# Interface edits in a minibinder against ribosomal protein mL53

The target was large ribosomal subunit protein mL53 from Chlamydomonadales.

Target sequence: MLKHLKRVFVQFTPGDPKAASARELLQRVSSDKAKKSNPGCVVAFKVQEAAASNAERAYVDLTFTDNDTRRVVTAELSVDDVSRIIQQKAGEMEMKGVMKEVGHDPWRIENRLPPSSSA

Starting binder sequence: SAKDRRYFRALQKQKNFIQVLAGQNLKTVAQVEKNLASLYMVQGLLAVIEQKMKAEGVSDPRVVRLLRKHQRDAKDLIAKNEVLLARVKAAQ

This is the structural model for those sequences.
């Protein structure tokens, strides 16, 4: 889960059912297994005592190793939903690595689709 | 060969990503559009991999079959997500 992350920040309101996925995510990323998988990933949290909105009640700030940052409001999301959002970005970063692995191509595939295939 | 193994490993990594994209819980236009962008990236990378395999003479039937499977899966997922996009836009 943490392979492509450099920082995970979790904010949640304790005792709020809509903050359950944020609390579960915090437990997962704080586990010994998660720390061993990426010891350089900083995990931090803040307890929000009174929340006026879903955005204050439960969210996760993610910083990826390419310095992309994302805030995910988790009040209406399961922990699996949040995990899939993380996995999608991690997968995009992994695909850039696949490009290097197959040929150290300096071309920017994200700028253009390759030309039509011709022998 | 070492080339066959490199391309097989690369295609295995793409399999994992295709599975992640297939399993997304898509409810909004923005979510579907983001999933489609990732699928188009996968499709483009598969085309680059195919071109490089041809140029390097990679012809192991297992590697070629895996490439074709991923191309079909990405095409099918794109079609499904495009239909879903139209439905979600219509519901908004």
């Amino acid at each position: 889960m943490l392979k492509h992350l450099k920082r995970v920040f979790v904010q949640f309101t304790p005792g709020d059912p809509k903050a359950a996925s944020a609390r579960e995510l915090l437990q997962r990323v704080s586990s010994d297994k998660a720390k061993k998988s990426n010891p350089g990933c900083v995990v931090a949290f803040k307890v929000q005592e009174a929340a006026a909105s879903n955005a204050e009640r439960a969210y996760v700030d993610l910083t990826f190793t390419d310095n992309d940052t994302r805030r995910v409001v988790t009040a209406e999301l399961s922990v699996d939903d949040v995990s899939r959002i993380i996995q999608q970005k991690a997968g995009e970063m992994e695909m850039k690595g696949v490009m290097k692995e197959v040929g150290h191509d300096p071309w920017r595939i994200e700028n253009r689709l390759p030309p039509s295939s011709s022998a | 060969s070492a080339k066959d193994r490199r391309y097989f490993r690369a295609l295995q990594k793409q399999k994992n990503f295709i599975q992640v994209l297939a399993g997304q819980n898509l409810k909004t236009v923005a979510q579907v559009e983001k999933n489609l962008a990732s699928l188009y990236m996968v499709q483009g990378l598969l085309a680059v991999i195919e071109q490089k395999m041809k140029a390097e003479g990679v012809s192991d039937p297992r590697v070629v079959r895996l490439l074709r499977k991923h191309q079909r899966d990405a095409k099918d997922l794109i079609a499904k997500n495009e239909v879903l996009l139209a439905r979600v836009k219509a519901a908004q």

All structures and binding effects described here were predicted by computation, and none was measured in a laboratory.

## 1. Ser38→Tyr

Ser38→Tyr, in helix 2 of the binder, improved predicted binding over the starting design. Serine had hydrogen-bonded to target Gln88 and Glu92. Tyrosine kept a bond to Glu92 and packed against both residues, suggesting that its ring covered surface that serine was too small to reach. Although binder Lys13 stopped packing against target Glu94, the edit was carried forward.

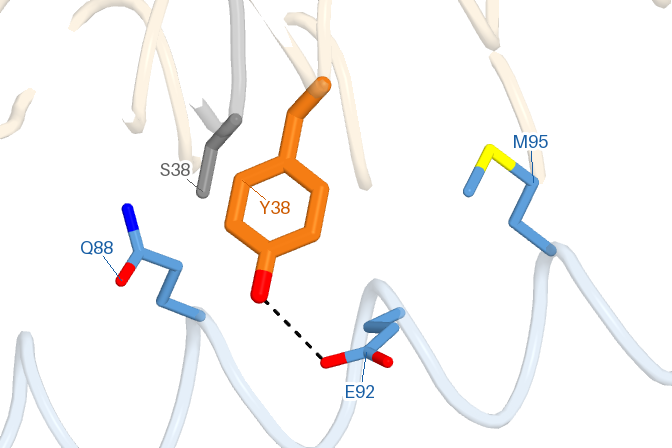
Ser38→Tyr, with the old side chain in gray, the new one in orange, and target Gln88, Glu92 and Met95 in blue. The close-ups each come from a single predicted structure, whose polar contacts are dashed; the text follows the consensus of the predictions, so the two can differ.

## 2. Ala10→Leu

Ala10→Leu, in helix 1, left predicted binding essentially unchanged. Leucine retained alanine's contact with target Val98 and also reached Glu101. That glutamate gained a salt bridge and a backbone hydrogen bond with binder Arg6 but lost its salt bridge to binder Lys13. The changes may have offset one another, and alanine was kept.

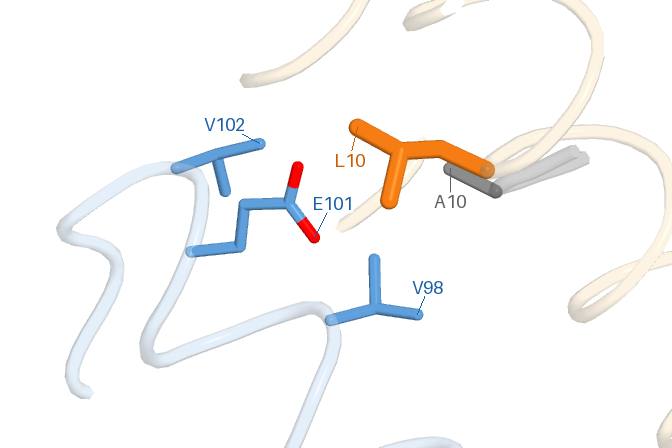
Ala10→Leu beside target Val98, Glu101 and Val102.

## 3. Gly23→Tyr, Asn35→Met and Met41→Trp

A design combining Gly23→Tyr in helix 1 with Asn35→Met and Met41→Trp in helix 2 greatly underperformed the best design so far in silico. Previously, the Gly23 backbone had hydrogen-bonded to target Arg84, Asn35 had bonded to target Gln88, and Met41 had rested on target Met95. The edited binder could not be placed reliably. Added bulk or loss of the asparagine amide might have been responsible, but the effects were inseparable. All three edits were dropped.

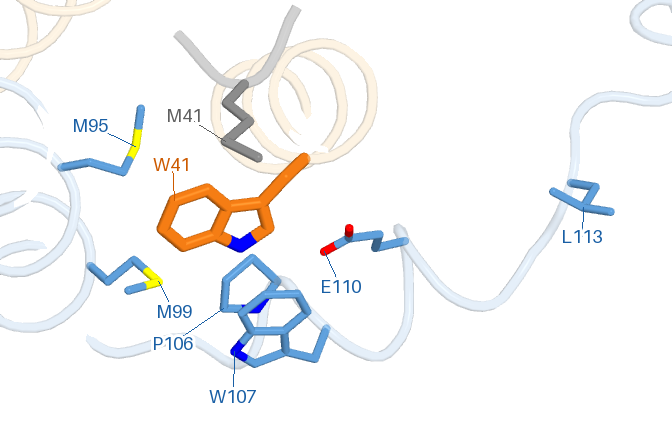
Met41→Trp with nearby target residues, including Met95, Met99 and Trp107.

## 4. Lys13→Asn

With Lys13→Asn in helix 1, predicted binding was sharply reduced. Lysine had lain against target Val98 and formed a salt bridge with Glu101. The shorter, neutral asparagine was probably ill suited to either role, although the new complex was too uncertain to confirm this. Lysine was retained.

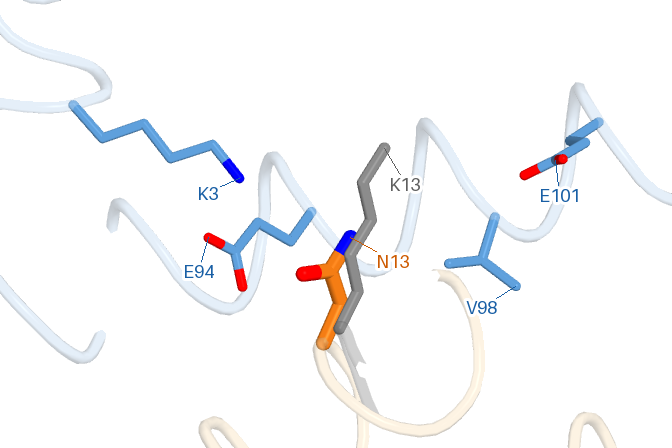
Lys13→Asn with target Lys3, Glu94, Val98 and Glu101.

## 5. Tyr38→Leu and Tyr40→Asn

After Tyr38→Leu and Tyr40→Asn, both in helix 2, the modelled interface improved. Leucine preserved the packing against target Gln88 and Glu92 without tyrosine's hydrogen bond, suggesting that the bond was dispensable. Tyr40 had touched target Pro114, whereas Asn40 had no stable partner. Further along the helix, binder Met41 gained contact with target Met99, and binder Lys52 with target Val102. Both edits were carried forward, though neither could be credited alone.

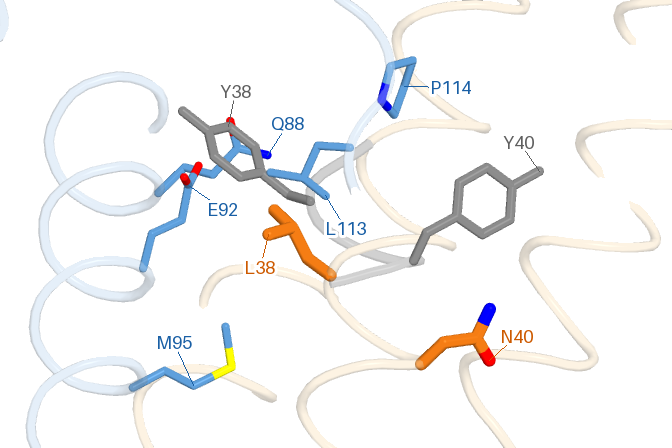
Tyr38→Leu and Tyr40→Asn with target Gln88, Glu92, Met95, Leu113 and Pro114.

## 6. Phe17→Tyr, Asn25→Glu and Ala30→Glu

Phe17→Tyr in helix 1, Asn25→Glu in the following loop and Ala30→Glu in helix 2 gave a design expected to be a much weaker binder. In a shifted pose, Tyr17 kept phenylalanine's packing against target Gln88, Gly91, Glu92 and Met95 and added hydrogen bonds to the target backbone. Position 30 made no lasting contact in either form. Asn25 had only grazed target Asp81 and Arg84, but Glu25 brought a negative charge close to Asp81. This repulsion was a plausible cause, though not tested alone, and the edits were discarded.

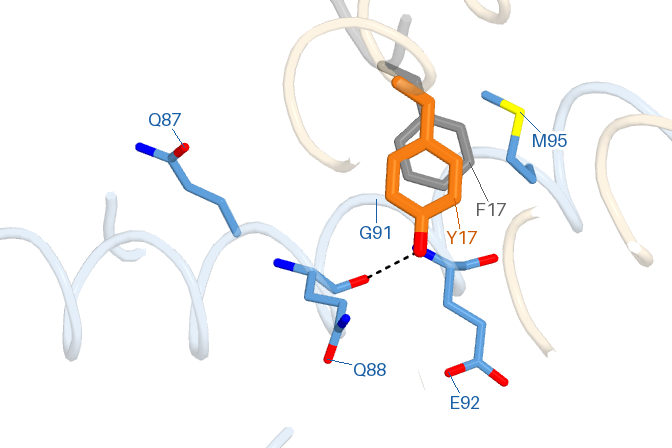
Phe17→Tyr beside target Gln87, Gln88, Gly91, Glu92 and Met95.

## 7. Leu38→Ala

Leu38→Ala, in helix 2, reduced predicted binding. Where leucine had packed against target Gln88 and Glu92, alanine only brushed Gln88. The binder also moved, and its Gly23 backbone lost the hydrogen bond to target Arg84. A methyl group appeared too small to fill this site, and leucine stayed.

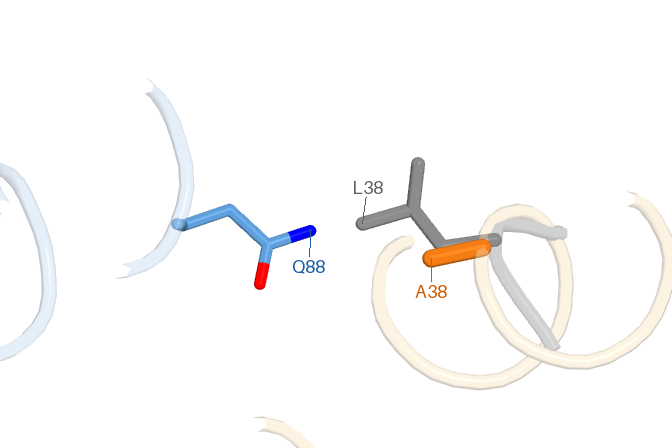
Leu38→Ala near target Gln88, with the previous binder superimposed on the new pose.

## 8. Lys13→Arg and Leu45→Glu

The design carrying Lys13→Arg in helix 1 and Leu45→Glu in helix 2 roughly matched the best design so far in silico. Arginine kept the contact with target Val98 and added salt bridges to Glu94 and Glu101. Glu45 still touched target Met99 but lost leucine's contact with Val98. As the pose shifted, binder Arg9 paired with target Glu101, binder Tyr7 reached target Val102, and binder Val48 replaced Met41 against target Met99. New charge pairs may have balanced the cost of placing a carboxylate on a nonpolar patch. Neither edit was kept.

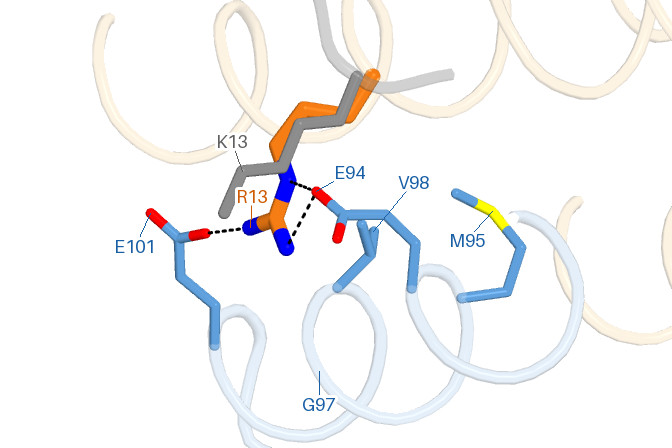
Lys13→Arg with target Glu94, Met95, Gly97, Val98 and Glu101.

## 9. Leu38→Lys

Leu38→Lys, in helix 2, caused the modelled interface to deteriorate severely. Leucine had covered target Gln88 and Glu92, whereas no dependable binding arrangement emerged with lysine. A positive charge might seem a good match for Glu92, but the site appeared to favor nonpolar bulk. The edit was rejected.

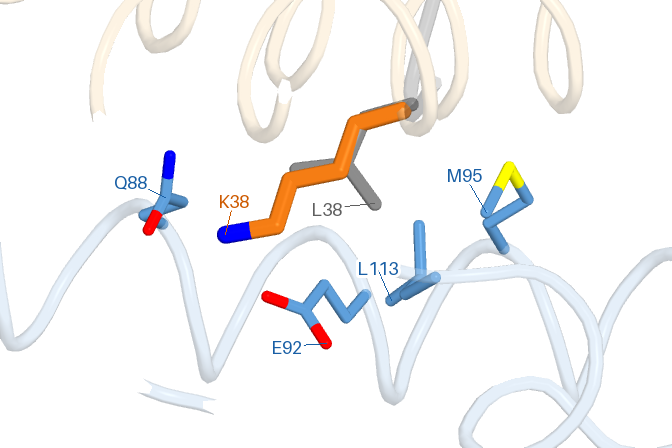
Leu38→Lys overlaid on the earlier design's pose, with target Gln88, Glu92, Met95 and Leu113.

## 10. Gln14→Arg

With Gln14→Arg in helix 1, the design outperformed the best design so far in silico. Glutamine had made only glancing contact with target Met95 and Val98. Arginine formed a salt bridge with target Glu94, probably because it offered both the reach and the complementary charge. The binder shifted, its Met41 gaining contact with target Lys96 and its Phe17 losing contact with target Glu92. Arg14 was carried forward.

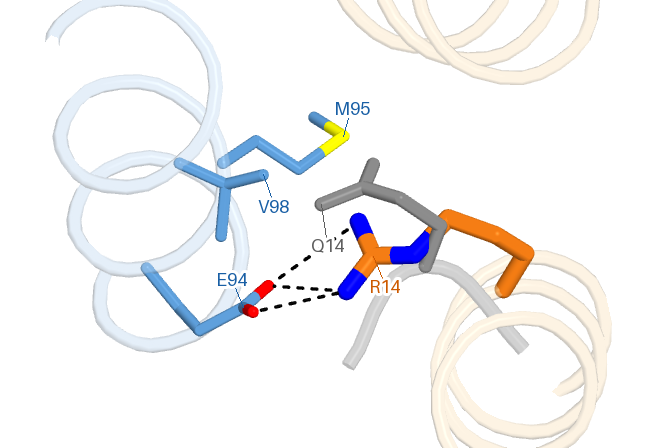
Gln14→Arg beside target Glu94, Met95 and Val98.

## 11. Asn35→Thr

Asn35→Thr, in helix 2, greatly reduced predicted binding. Asparagine had hydrogen-bonded to target Gln88, and with threonine the binder's position became uncertain. Although also polar, threonine is shorter and branches near the backbone, so it may have been unable to reproduce the amide's bonding geometry. Asparagine was retained.

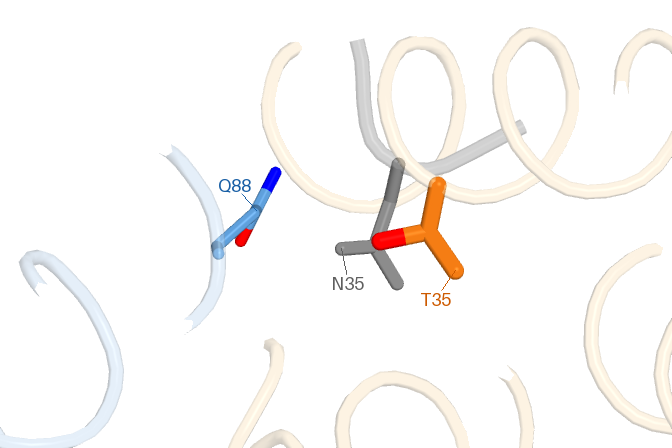
Asn35→Thr near target Gln88.

## 12. Gln24→Met, Val42→Thr and Val48→Tyr

Gln24→Met in the loop, together with Val42→Thr and Val48→Tyr in helix 2, produced what was expected to be a stronger binder. Met24 gave up glutamine's hydrogen bond to the backbone of target Arg84 but extended its packing from Arg84 and Gln88 to Ile85. Its neighbor Asn25 gained a hydrogen bond to target Asp81. Meanwhile, position 42 loosened its contact with target Met95, and position 48 lost contact with target Val102. The loop therefore seemed the likeliest source of the gain, although no edit was isolated. All three were carried forward.

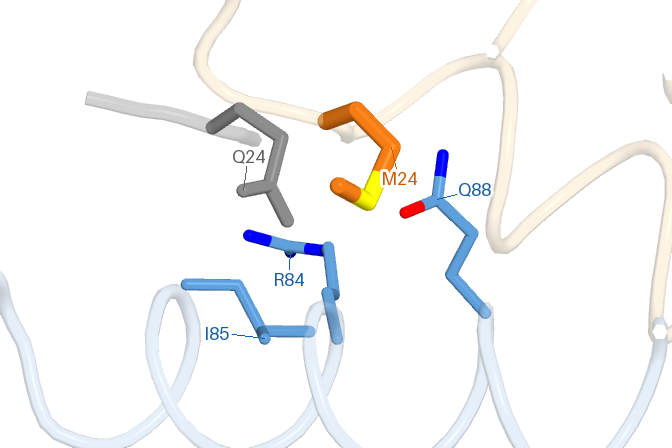
Gln24→Met with target Arg84, Ile85 and Gln88.

## 13. Arg14→Gln and Met24→Gln

When Arg14→Gln in helix 1 and Met24→Gln in the loop restored the original glutamines, the modelled interface deteriorated sharply. Position 14 exchanged its salt bridge with target Glu94 for packing against Met95. Position 24 regained its bond to the backbone of target Arg84 but lost Ile85. In the altered pose, binder Leu38 and Leu45 left target Met95, and new contacts from binder Lys13 to target Glu94, Val98 and Glu101 did not compensate. The result supported keeping Arg14 and Met24 without separating their contributions.

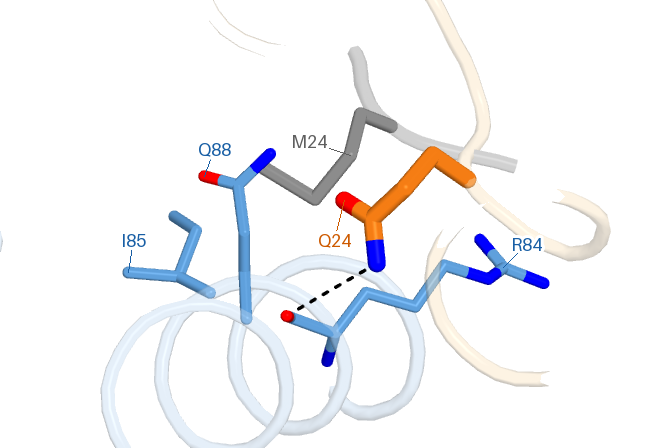
Met24→Gln beside target Arg84, Ile85 and Gln88.

## 14. Val20→Glu, Asn35→Ser and Tyr48→Trp

Val20→Glu in helix 1 was combined with Asn35→Ser and Tyr48→Trp in helix 2, and the design underperformed in silico by a wide margin. Val20 had packed against target Arg84 and Gln87, Asn35 had bonded to target Gln88, and Tyr48 had lacked a consistent partner. The new complex was too poorly defined to assign contacts. The result agreed with the other replacements of Asn35, but the accompanying edits could also have contributed. None was kept.

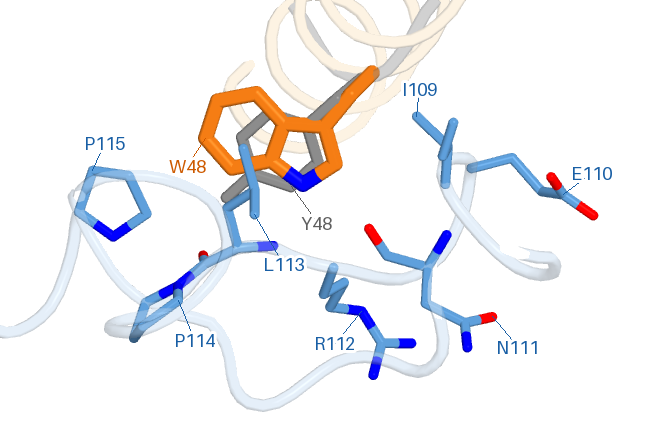
Tyr48→Trp overlaid on the earlier design's pose, with target residues Ile109 through Pro115.

## 15. Arg14→Asp and Met41→Tyr

With Arg14→Asp in helix 1 and Met41→Tyr in helix 2, predicted binding was reduced. Asp14 touched target Met95, but the salt bridge to Glu94 disappeared. Tyr41 stayed on target Met95 while trading Met99 for Leu113. The pose changed, bringing binder Tyr7 and Lys13 against the target and taking binder Leu38 off Met95. Either the charge reversal or the altered packing could have explained the decline, and both edits were dropped.

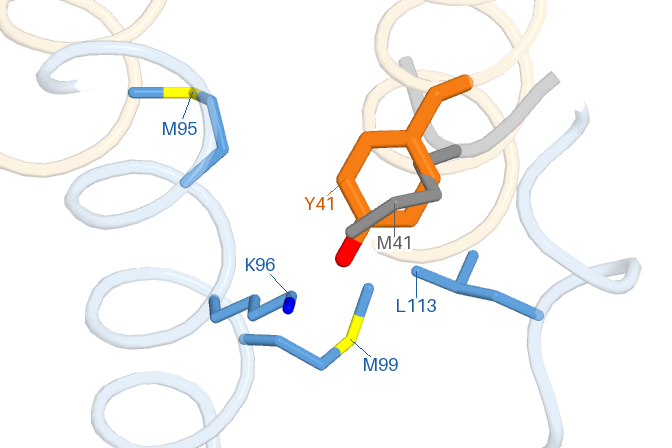
Met41→Tyr with target Met95, Lys96, Met99 and Leu113.

## 16. Leu38→His

The design with Leu38→His in helix 2 was expected to be a far weaker binder. Histidine still packed against target Gln88 and Glu92 but lost leucine's contact with Met95. As the binder moved, its Arg14 and Lys34 lost their salt bridges to target Glu94 and Glu92, respectively, and Lys34 approached the similarly charged target Arg70. The polar imidazole ring seemed a poor substitute for leucine, which was retained.

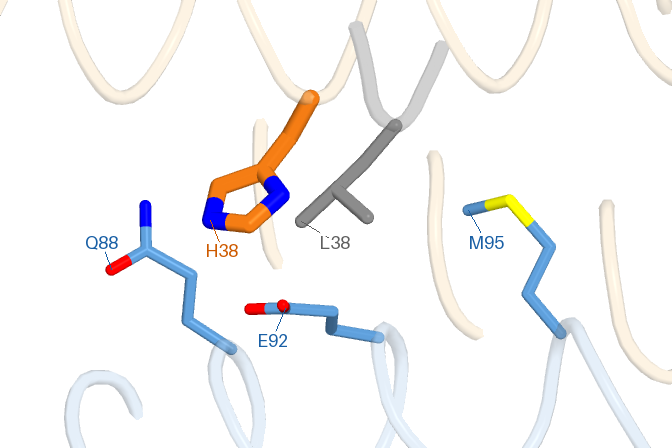
Leu38→His beside target Gln88, Glu92 and Met95.

## Final design and target preferences

Design 12 was the best overall, with a confidently modelled interface and predicted binding far better than that of the starting design. It carried Gln14→Arg, Gln24→Met, Ser38→Leu, Tyr40→Asn, Val42→Thr and Val48→Tyr.

Final binder sequence: SAKDRRYFRALQKRKNFIQVLAGMNLKTVAQVEKNLALLNMTQGLLAYIEQKMKAEGVSDPRVVRLLRKHQRDAKDLIAKNEVLLARVKAAQ

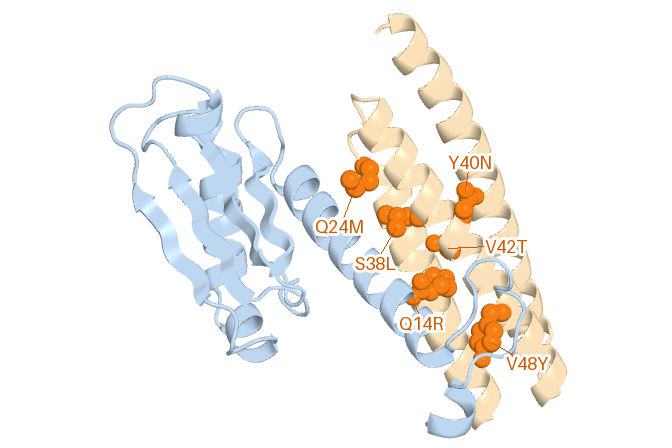
The final complex, with the target in pale blue, the binder in pale orange and side chains that differ from the start as orange spheres.

The predictions favored nonpolar packing along the target's helical surface from Asp81 to Met99. Binder Phe17 covered target Gln88, Gly91 and Met95, while binder Val20 and Met24 packed around target Arg84, and binder Met41 and Leu45 met target Met95 and Met99. Binder position 38 did best with a sizeable, largely nonpolar side chain: tyrosine surpassed serine, and leucine surpassed alanine, lysine and histidine.

Around this core, the models favored positive side chains at binder positions 14 and 34, facing target Glu94 and Glu92. Hydrogen bonds ran from binder Asn35 to target Gln88, from binder Asn25 to target Asp81, and from the binder's Gly23 backbone to target Arg84.

The predictions argued against replacing binder Asn35, shortening Lys13 to asparagine, or putting a small or strongly polar residue at position 38. Acidic residues at binder positions 14, 20 and 25 also appeared unfavorable, although that evidence came only from combined edits.